Mutations in a minibinder against thioredoxin

The target is thioredoxin: MPHTSRAGDVVVVATDDTFDRDVLQQDGPVLVDFWAQWCPPCHMIAPVLADLARERAGTLTVVKLDTDENPVTPANYRVLSLPTLMLFRGGEVVQSLVGARPKARLLAELDEALSW

The starting minibinder is: MQRQINYFESFLQQFLKGADTREDREEFVFLLEAFKREVAESDYSEDLKREIRKRVNEWLRKVRALLAQ

Predicted starting complex, target first:
């Protein structure tokens, strides 16, 4: 089976046009990374998200959406600062994670939210 | 430019505040080093690149000092 050993290639790139398919219609949980090119911390955490996507493949889908290129979705979900991570399950927002945290803390928060 | 730098500093302070273990701090060093390389390849202005690199290097010194304890 095809598998990449590289971080980043399992992160799904969503757009305003594909968000319903890539996020809302997914059966399992989806973590959405709202980012922008001008946002230095967005780029800083990208490797963490790529690792997470690889480590949790099959149980969590990681999606990223460029808020400058895709302004409708961030407005709909009232994304006010970047990076913002939103955890979706069954088409609904389960948790919104704004600000900085180490990977271990991020994983703990995601696991707690998904146990709900 | 100054707003981006202030925002970046606040983000890094938050990260360090949550970095309770040696592994968390080693992660911080890794991310800072990787980000420094990414900035060099970015479309940011040269003034912004220079300022970000300066701040990243200051943070690297701080975190590495904590790791040396």
């Amino acid at each position: 089976m095809p598998h990449t050993s590289r971080a980043g290639d399992v992160v799904v790139v969503a757009t305003d046009d594909t968000f319903d398919r890539d996020v809302l219609q997914q059966d399992g949980p989806v973590l959405v990374d709202f980012w922008a090119q001008w946002c230095p911390p967005c780029h800083m955490i990208a490797p963490v998200l790529a690792d997470l996507a690889r480590e949790r493949a099959g149980t969590l889908t990681v999606v990223k959406l460029d808020t400058d290129e895709n302004p409708v979705t961030p407005a709909n979900y009232r994304v006010l600062s970047l990076p913002t991570l939103m955890l979706f399950r069954g088409g609904e927002v389960v948790q919104s994670l704004v600000g900085a945290r180490p990977k271990a803390r991020l994983l703990a928060e995601l696991d707690e939210a998904l146990s709900w | 430019m100054q707003r981006q730098i202030n925002y970046f500093e606040s983000f890094l302070q938050q990260f360090l505040k949550g970095a309770d273990t040696r592994e968390d701090r080693e992660e911080f060093v890794f991310l800072l080093e990787a980000f420094k390389r990414e900035v060099a390849e970015s479309d940011y202005s040269e003034d912004l690149k220079r300022e970000i690199r300066k701040r990243v290097n200051e943070w690297l010194r701080k975190v590495r000092a904590l790791l040396a304890q």

All structures and effects on binding described here are computed estimates, untested by experiment.

Does p.Leu31Val give this binder better affinity for the target than the starting design has?

Prediction: No, poorer affinity. The binder's Leu31, in helix 2, rests against target Met44, Pro47 and Val48. Valine may be too short to fill this hydrophobic patch, though the candidate has no reliable pose to confirm it. The starting design remains the running best.

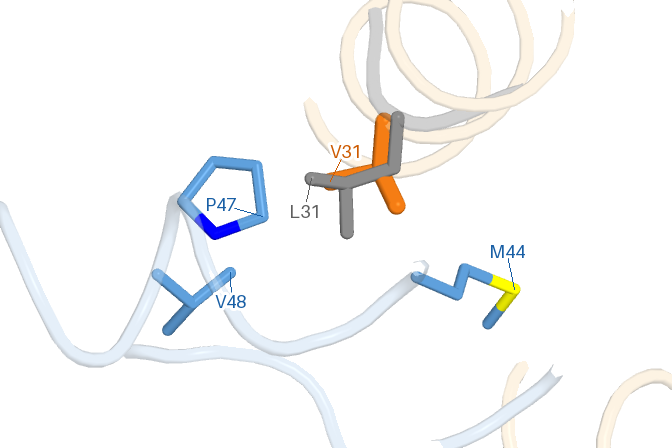
The p.Leu31Val site, with the old side chain gray, the new one orange, and target Met44, Pro47 and Val48 blue. These views use one predicted model apiece and draw its polar contacts as dashes; some don't hold up in repeat predictions, and the text doesn't count them.

What is the consequence of p.Leu31Phe for target engagement?

Prediction: Probably much weaker engagement. The complex cannot be modeled with confidence, and leucine stays. Since a smaller and a larger hydrophobic residue both lose, the patch seems to select for shape as well as greasiness.

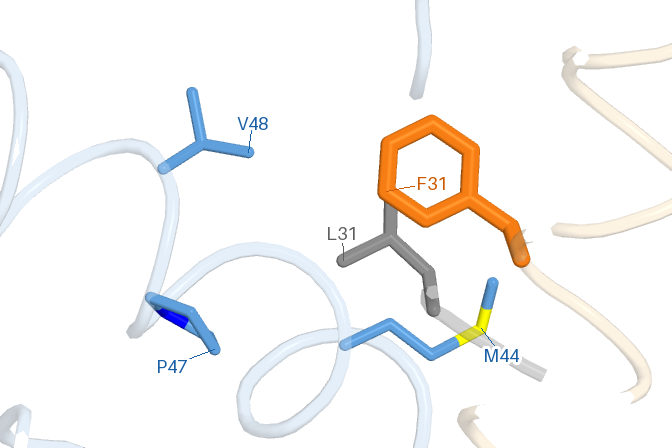
Binder p.Leu31Phe beside target Met44, Pro47 and Val48.

Is p.Glu38Leu harmful or helpful to the complex with the target?

Prediction: Neither; roughly neutral. The binder's Glu38, in helix 2, lies against target His43 and hydrogen bonds to it, whereas leucine only grazes it. That bond appears to add little, and the mutation is not kept.

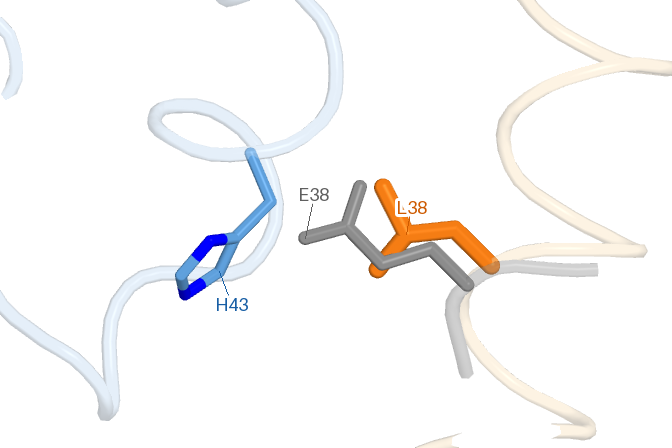
Binder p.Glu38Leu beside target His43.

Does p.Glu27Asp give better affinity than the running best has?

Prediction: No, poorer affinity. From helix 2, the binder's Glu27 contacts target Pro102 and Lys103 and hydrogen bonds to the Lys103 backbone. Aspartate keeps the charge but is one carbon shorter, so it may not reach. Its placement is uncertain, and glutamate stays.

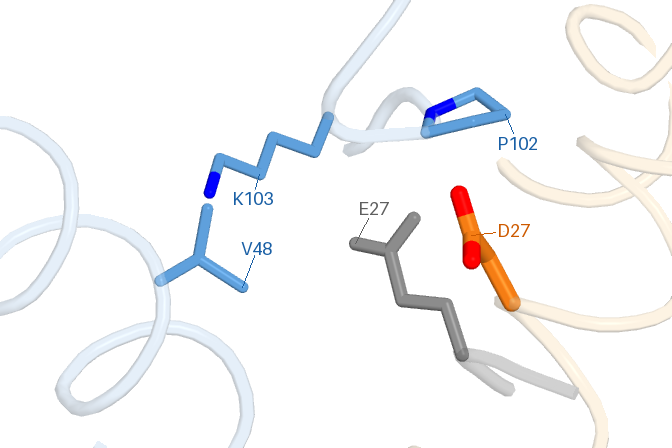
Binder p.Glu27Asp with target Val48, Pro102 and Lys103.

What does p.Phe8Met do to target engagement?

Prediction: Probably no change. The binder's Phe8, in helix 1, sits against target Pro40. Methionine only brushes target Pro40 and Pro41, but binder Gln4 gains contact with Pro40, perhaps compensating. The running best is unchanged.

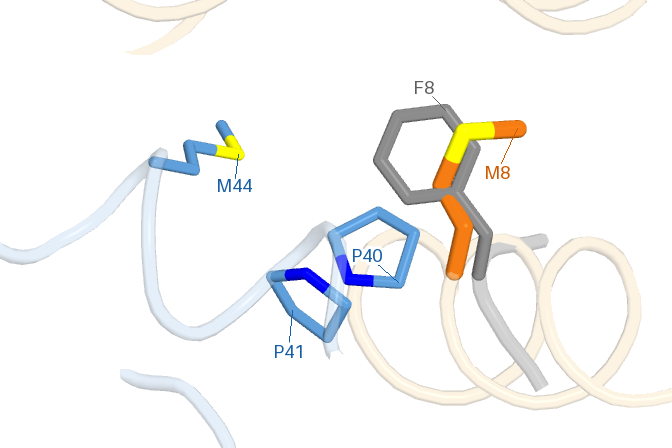
Binder p.Phe8Met with target Pro40, Pro41 and Met44.

Is p.Asp24Lys harmful or helpful to the complex?

Prediction: Very harmful. The binder's Asp24, in helix 2, touches target Pro102, and the lysine candidate finds no dependable pose. A positive charge near target Lys103 and Arg105 may be repelled where a negative one is welcome. Aspartate stays.

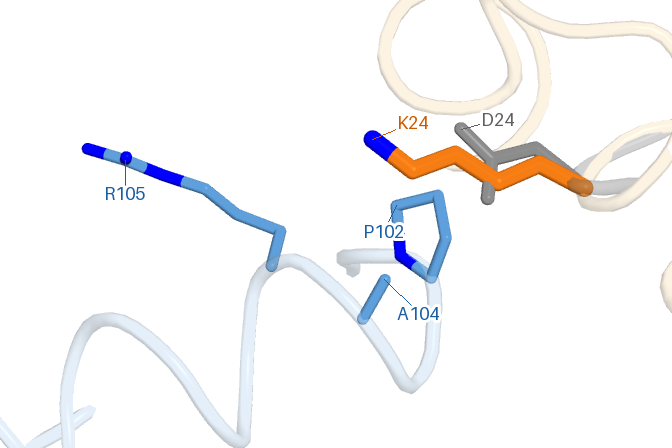
Binder p.Asp24Lys, overlaid on the earlier design's pose, with target Pro102, Ala104 and Arg105.

Does p.Phe35Ile improve on the affinity of the running best?

Prediction: No, far poorer affinity. The binder's Phe35, in helix 2, spans target Pro40, His43 and Met44. The candidate cannot be placed reliably, but a smaller, branched side chain probably fails to cover the surface that the flat ring does. Phenylalanine stays.

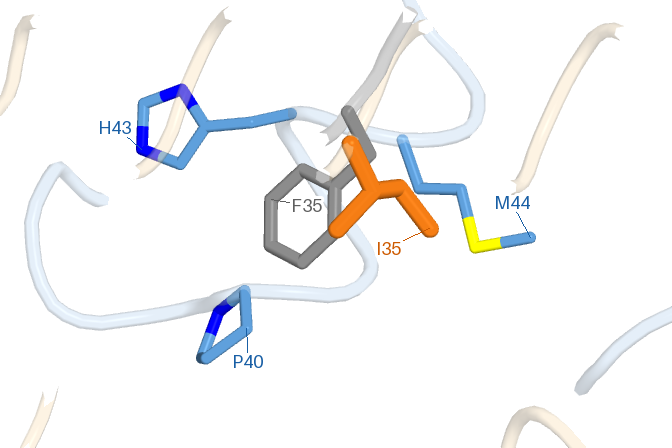
Binder p.Phe35Ile, overlaid on the earlier design's pose, with target Pro40, His43 and Met44.

What is the combined consequence of p.Gln4Tyr, p.Gln14Thr, p.Leu31Met and p.Phe35Val for target engagement?

Prediction: Probably much weaker engagement. In the running best, binder Gln4 and Gln14 hydrogen bond from helix 1 to the backbones of target Trp38 and Ala100, respectively, while binder Leu31 and Phe35 flank target Met44. The new contacts are uncertain. Losing the ring at 35 is a plausible cause, but no mutation is isolated, and none is kept.

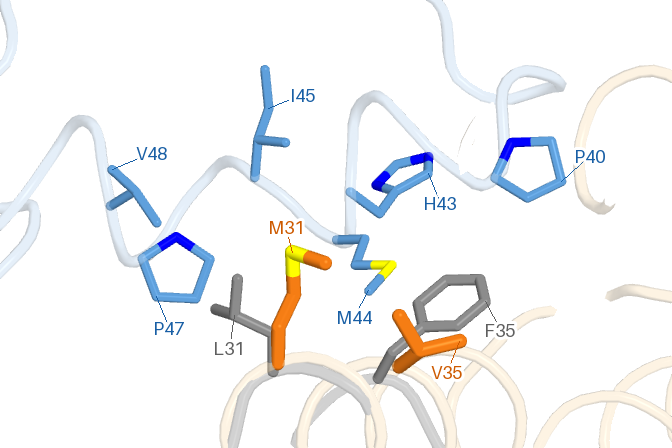
Binder p.Phe35Val and p.Leu31Met, overlaid on the earlier design's pose, with target Pro40, His43, Met44, Pro47 and Val48.

Does p.Ala19Ile harm or help the complex?

Prediction: It harms it. The binder's Ala19 sits in a loop and just reaches target Pro102. Isoleucine might crowd that spot or strain the loop, but without a trustworthy pose the cause is unclear. Alanine stays.

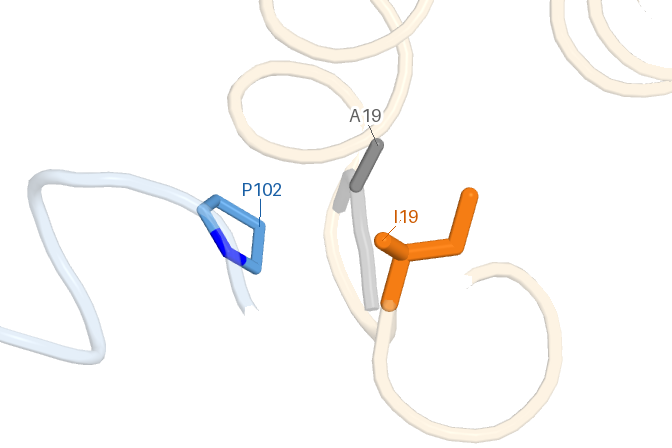
Binder p.Ala19Ile beside target Pro102.

Do p.Phe11Leu, p.Gln14Asn, p.Leu32Phe and p.Phe35Ile together give better affinity than the running best has?

Prediction: No, far poorer affinity. Beforehand, binder Phe11 in helix 1 nestles among target Pro41, Ile45, Pro83, Gly99 and Ala100, binder Gln14 bonds to target Ala100, and binder Leu32 meets target Met44. No convincing pose emerges afterward. Because p.Phe35Ile is very damaging alone, the result says little about the other mutations. All are dropped.

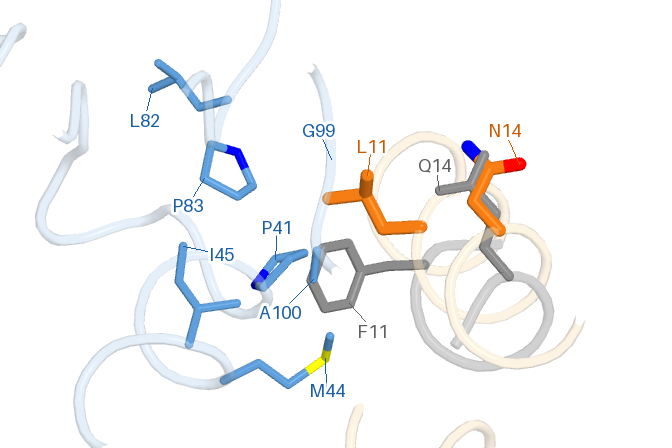
Binder p.Phe11Leu and p.Gln14Asn with target Pro41, Ile45, Pro83, Gly99 and Ala100.

How does p.Tyr7Met affect target engagement?

Prediction: Probably much stronger engagement. The binder's Tyr7, in helix 1, contacts target Pro41 and Leu82 and hydrogen bonds to the Leu82 backbone. Methionine gives up Leu82 and lies against target Cys39 and Pro41. Binder Gln4 gains packing with target Trp38 and Pro40, and binder Phe8 with target Pro41, while binder Leu31 loses target Met44. The slimmer, flexible side chain may let helix 1 settle more snugly. This candidate becomes the running best.

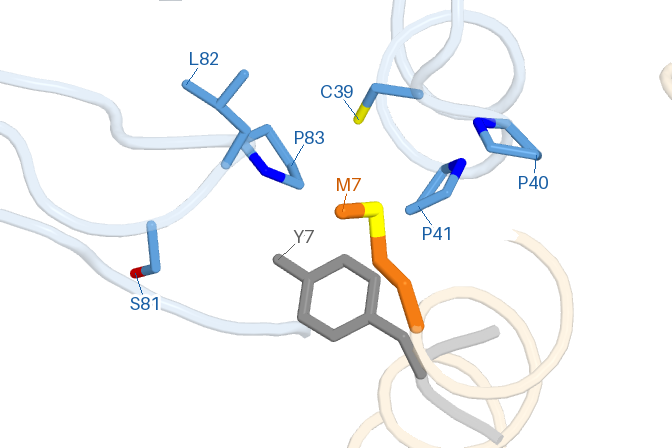
Binder p.Tyr7Met with target Cys39, Pro40, Pro41 and Leu82.

Is p.Tyr44Trp harmful or helpful to the complex?

Prediction: Helpful. The binder's loop residue Tyr44 hydrogen bonds to the backbone of target Gln37. Tryptophan keeps that bond and adds packing against target Pro40 and His43. Its broader ring seems to outweigh the packing lost between binder Gln4 and target Trp38, and between binder Phe8 and target Pro41 and Met44. The mutation is carried forward.

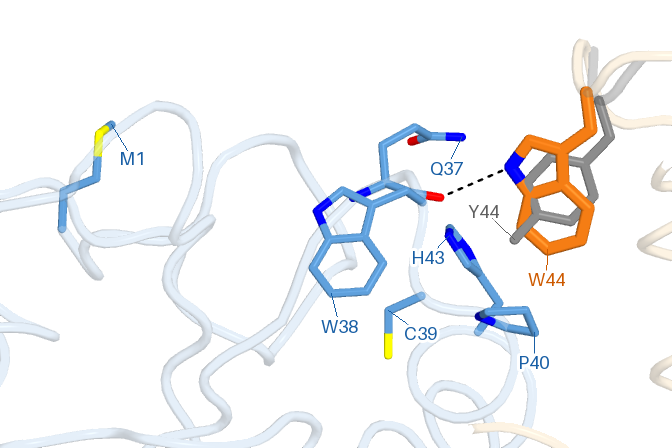
Binder p.Tyr44Trp with target Gln37, Trp38, Pro40 and His43.

Does p.Gln4Asn give better affinity than the running best has?

Prediction: No, poorer affinity. Both amides hydrogen bond to the backbone of target Trp38 and touch target Pro40, and binder Phe8 even regains target Pro41. The contacts do not explain the loss. Glutamine stays.

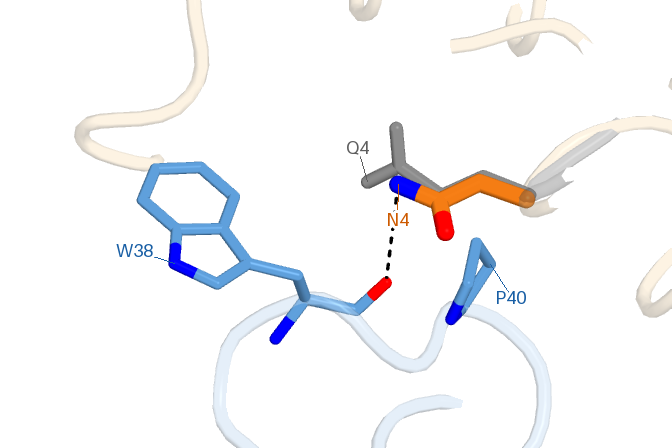
Binder p.Gln4Asn beside target Trp38 and Pro40.

What do p.Leu12Ser, p.Lys17Arg, p.Ala34Asp and p.Glu38Lys together mean for target engagement?

Prediction: Probably stronger engagement. In binder helix 1, Ser12 only skims target Met44, where leucine rests fully, and position 17 has no lasting target contact either way. In helix 2, Asp34 comes lightly against target Pro47, and Lys38 hydrogen bonds to the backbone of target His43, replacing glutamate's bond to that residue.

Elsewhere, binder Phe8 and Phe11 gain target Met44, and binder Gln4 regains packing with target Trp38. Phe8 loses target Pro40, and Phe11 loses target Pro83 and Gly99. The interface may seat itself better, but no single mutation can be credited. All four join the running best.

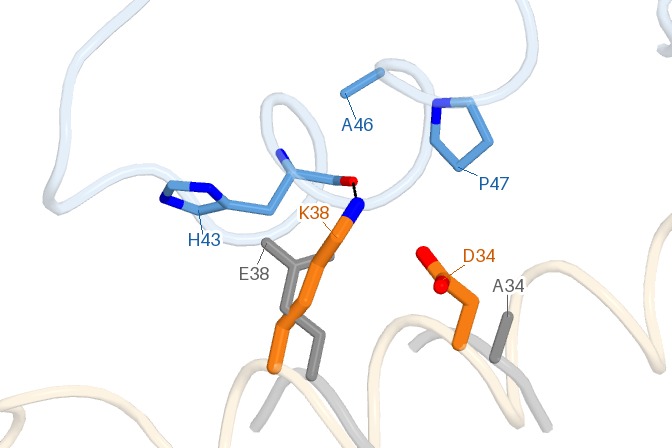
Binder p.Glu38Lys and p.Ala34Asp with target His43, Ala46 and Pro47.

Is p.Gln14Tyr harmful or helpful to the complex?

Prediction: Neither; roughly neutral. The binder's Gln14 lies along target Gly99 and Ala100 and bonds to the Ala100 backbone, while tyrosine makes only glancing contact with Ala100. The bond seems dispensable here, perhaps because water can satisfy the same groups. The mutation is not kept.

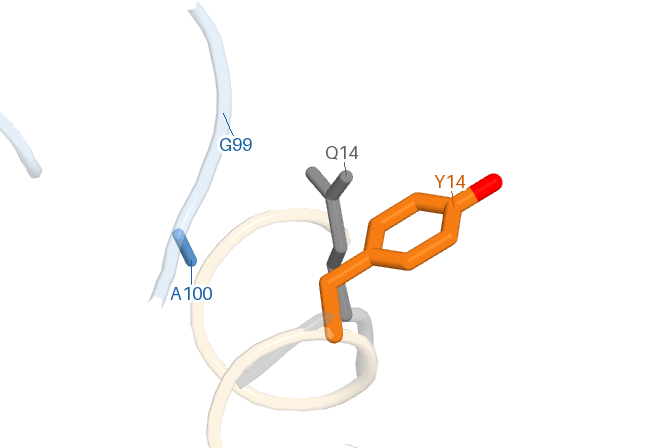
Binder p.Gln14Tyr beside target Gly99 and Ala100.

Do p.Asn6Asp, p.Gly18Gln, p.Phe28Met and p.Phe30Tyr together improve on the affinity of the running best?

Prediction: No, about equal affinity. In binder helix 1, position 6 has no steady target contact before or after. Gln18 trades glycine's backbone hydrogen bond to target Arg105 for a bond to the target Ala100 backbone and packing against Arg101 and Pro102. In helix 2, Met28 loses a faint contact with target Met44, and Tyr30 draws back from target Pro47. Binder Phe15 also loses target Ala100. Gains and losses may cancel, and the running best stands.

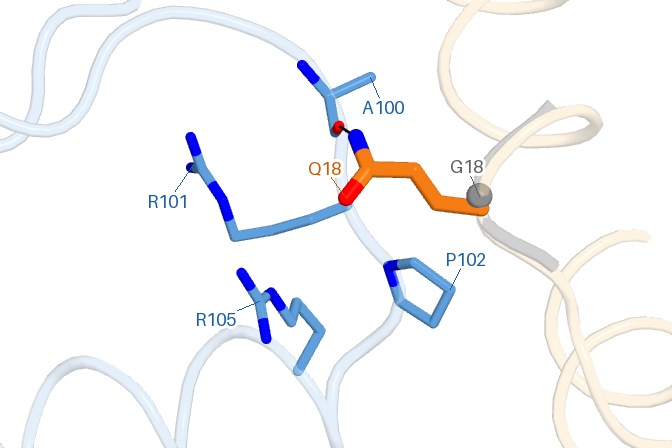
Binder p.Gly18Gln with target Ala100, Arg101, Pro102 and Arg105.

What is the consequence of p.Phe15Ile for target engagement?

Prediction: Probably no change. The binder's Phe15, in helix 1, covers target Ala100, Arg101 and Pro102, and isoleucine keeps Ala100 and Arg101. Binder Arg3 and Gln4 lose packing with target Trp38, and binder Gln14 with target Gly99. A smaller hydrophobic residue apparently suffices but brings no gain, so phenylalanine stays.

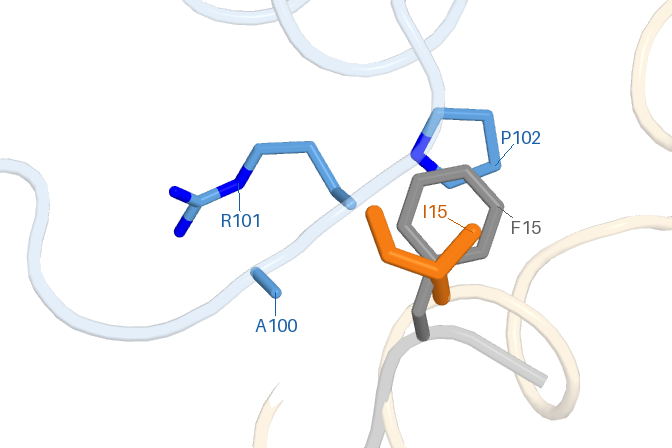
Binder p.Phe15Ile with target Ala100, Arg101 and Pro102.

Is p.Phe11Tyr harmful or helpful to the complex?

Prediction: Neither; roughly neutral. Either ring contacts target Pro41, Met44 and Ala100, with tyrosine exchanging target Ile45 for Gly99. The added hydroxyl seems tolerated without benefit, and the mutation is not kept.

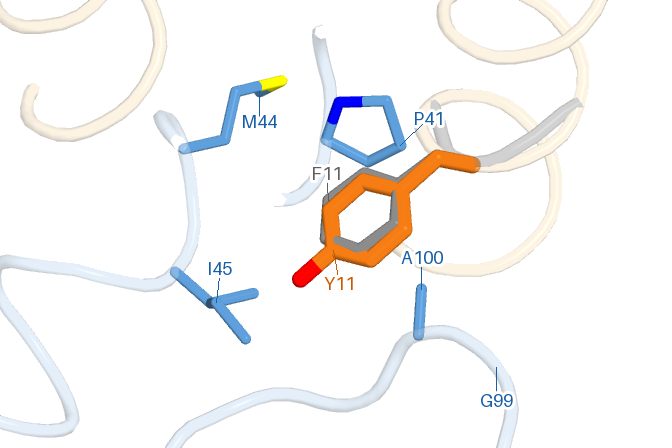
Binder p.Phe11Tyr with target Pro41, Met44, Ile45, Gly99 and Ala100.

The best design overall carries p.Tyr7Met, p.Leu12Ser, p.Lys17Arg, p.Ala34Asp, p.Glu38Lys and p.Tyr44Trp. Its interface is modeled with confidence, and it is predicted to bind far better than the starting design.

Its sequence is: MQRQINMFESFSQQFLRGADTREDREEFVFLLEDFKRKVAESDWSEDLKREIRKRVNEWLRKVRALLAQ

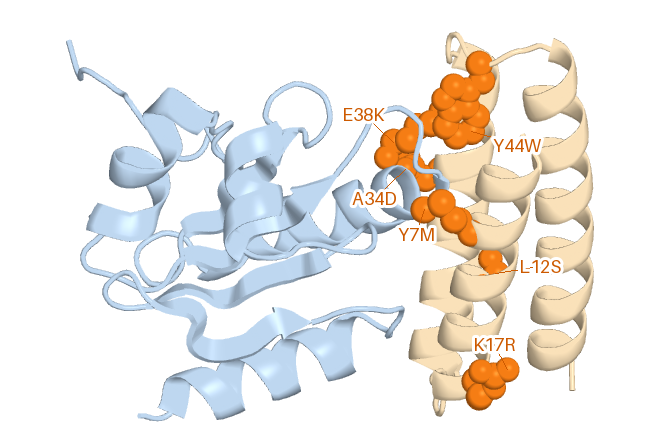
The whole final complex, with the target pale blue, the binder pale orange, and side chains that differ from the start as orange spheres.

What does thioredoxin want from a binder?

The predictions favor close, largely hydrophobic packing along the target from Trp38 to Val48. On the binder, that means flexible methionine rather than tyrosine at 7, tryptophan at 44 to combine packing with a backbone hydrogen bond, phenylalanine at 35 and leucine at 31. Polar side chains with enough length to meet the target backbone also fare well: Gln4 for target Trp38 and Glu27 for target Lys103. Near target Pro102, the predictions prefer acidic Asp24 and small Ala19 on the binder.

Other binder positions look more forgiving. Position 11 accepts phenylalanine or tyrosine, 8 and 15 accept the nonaromatic hydrophobic residues tried, and 14 and 38 can each lose a hydrogen bond at little predicted cost. Ser12, Arg17, Asp34 and Lys38 are supported only as a group.

The predictions argue against shortening binder Gln4 or Glu27, replacing Leu31 with valine or phenylalanine, or putting isoleucine at 19, and strongly against lysine at 24 or trading the ring at 35 for a small branched side chain.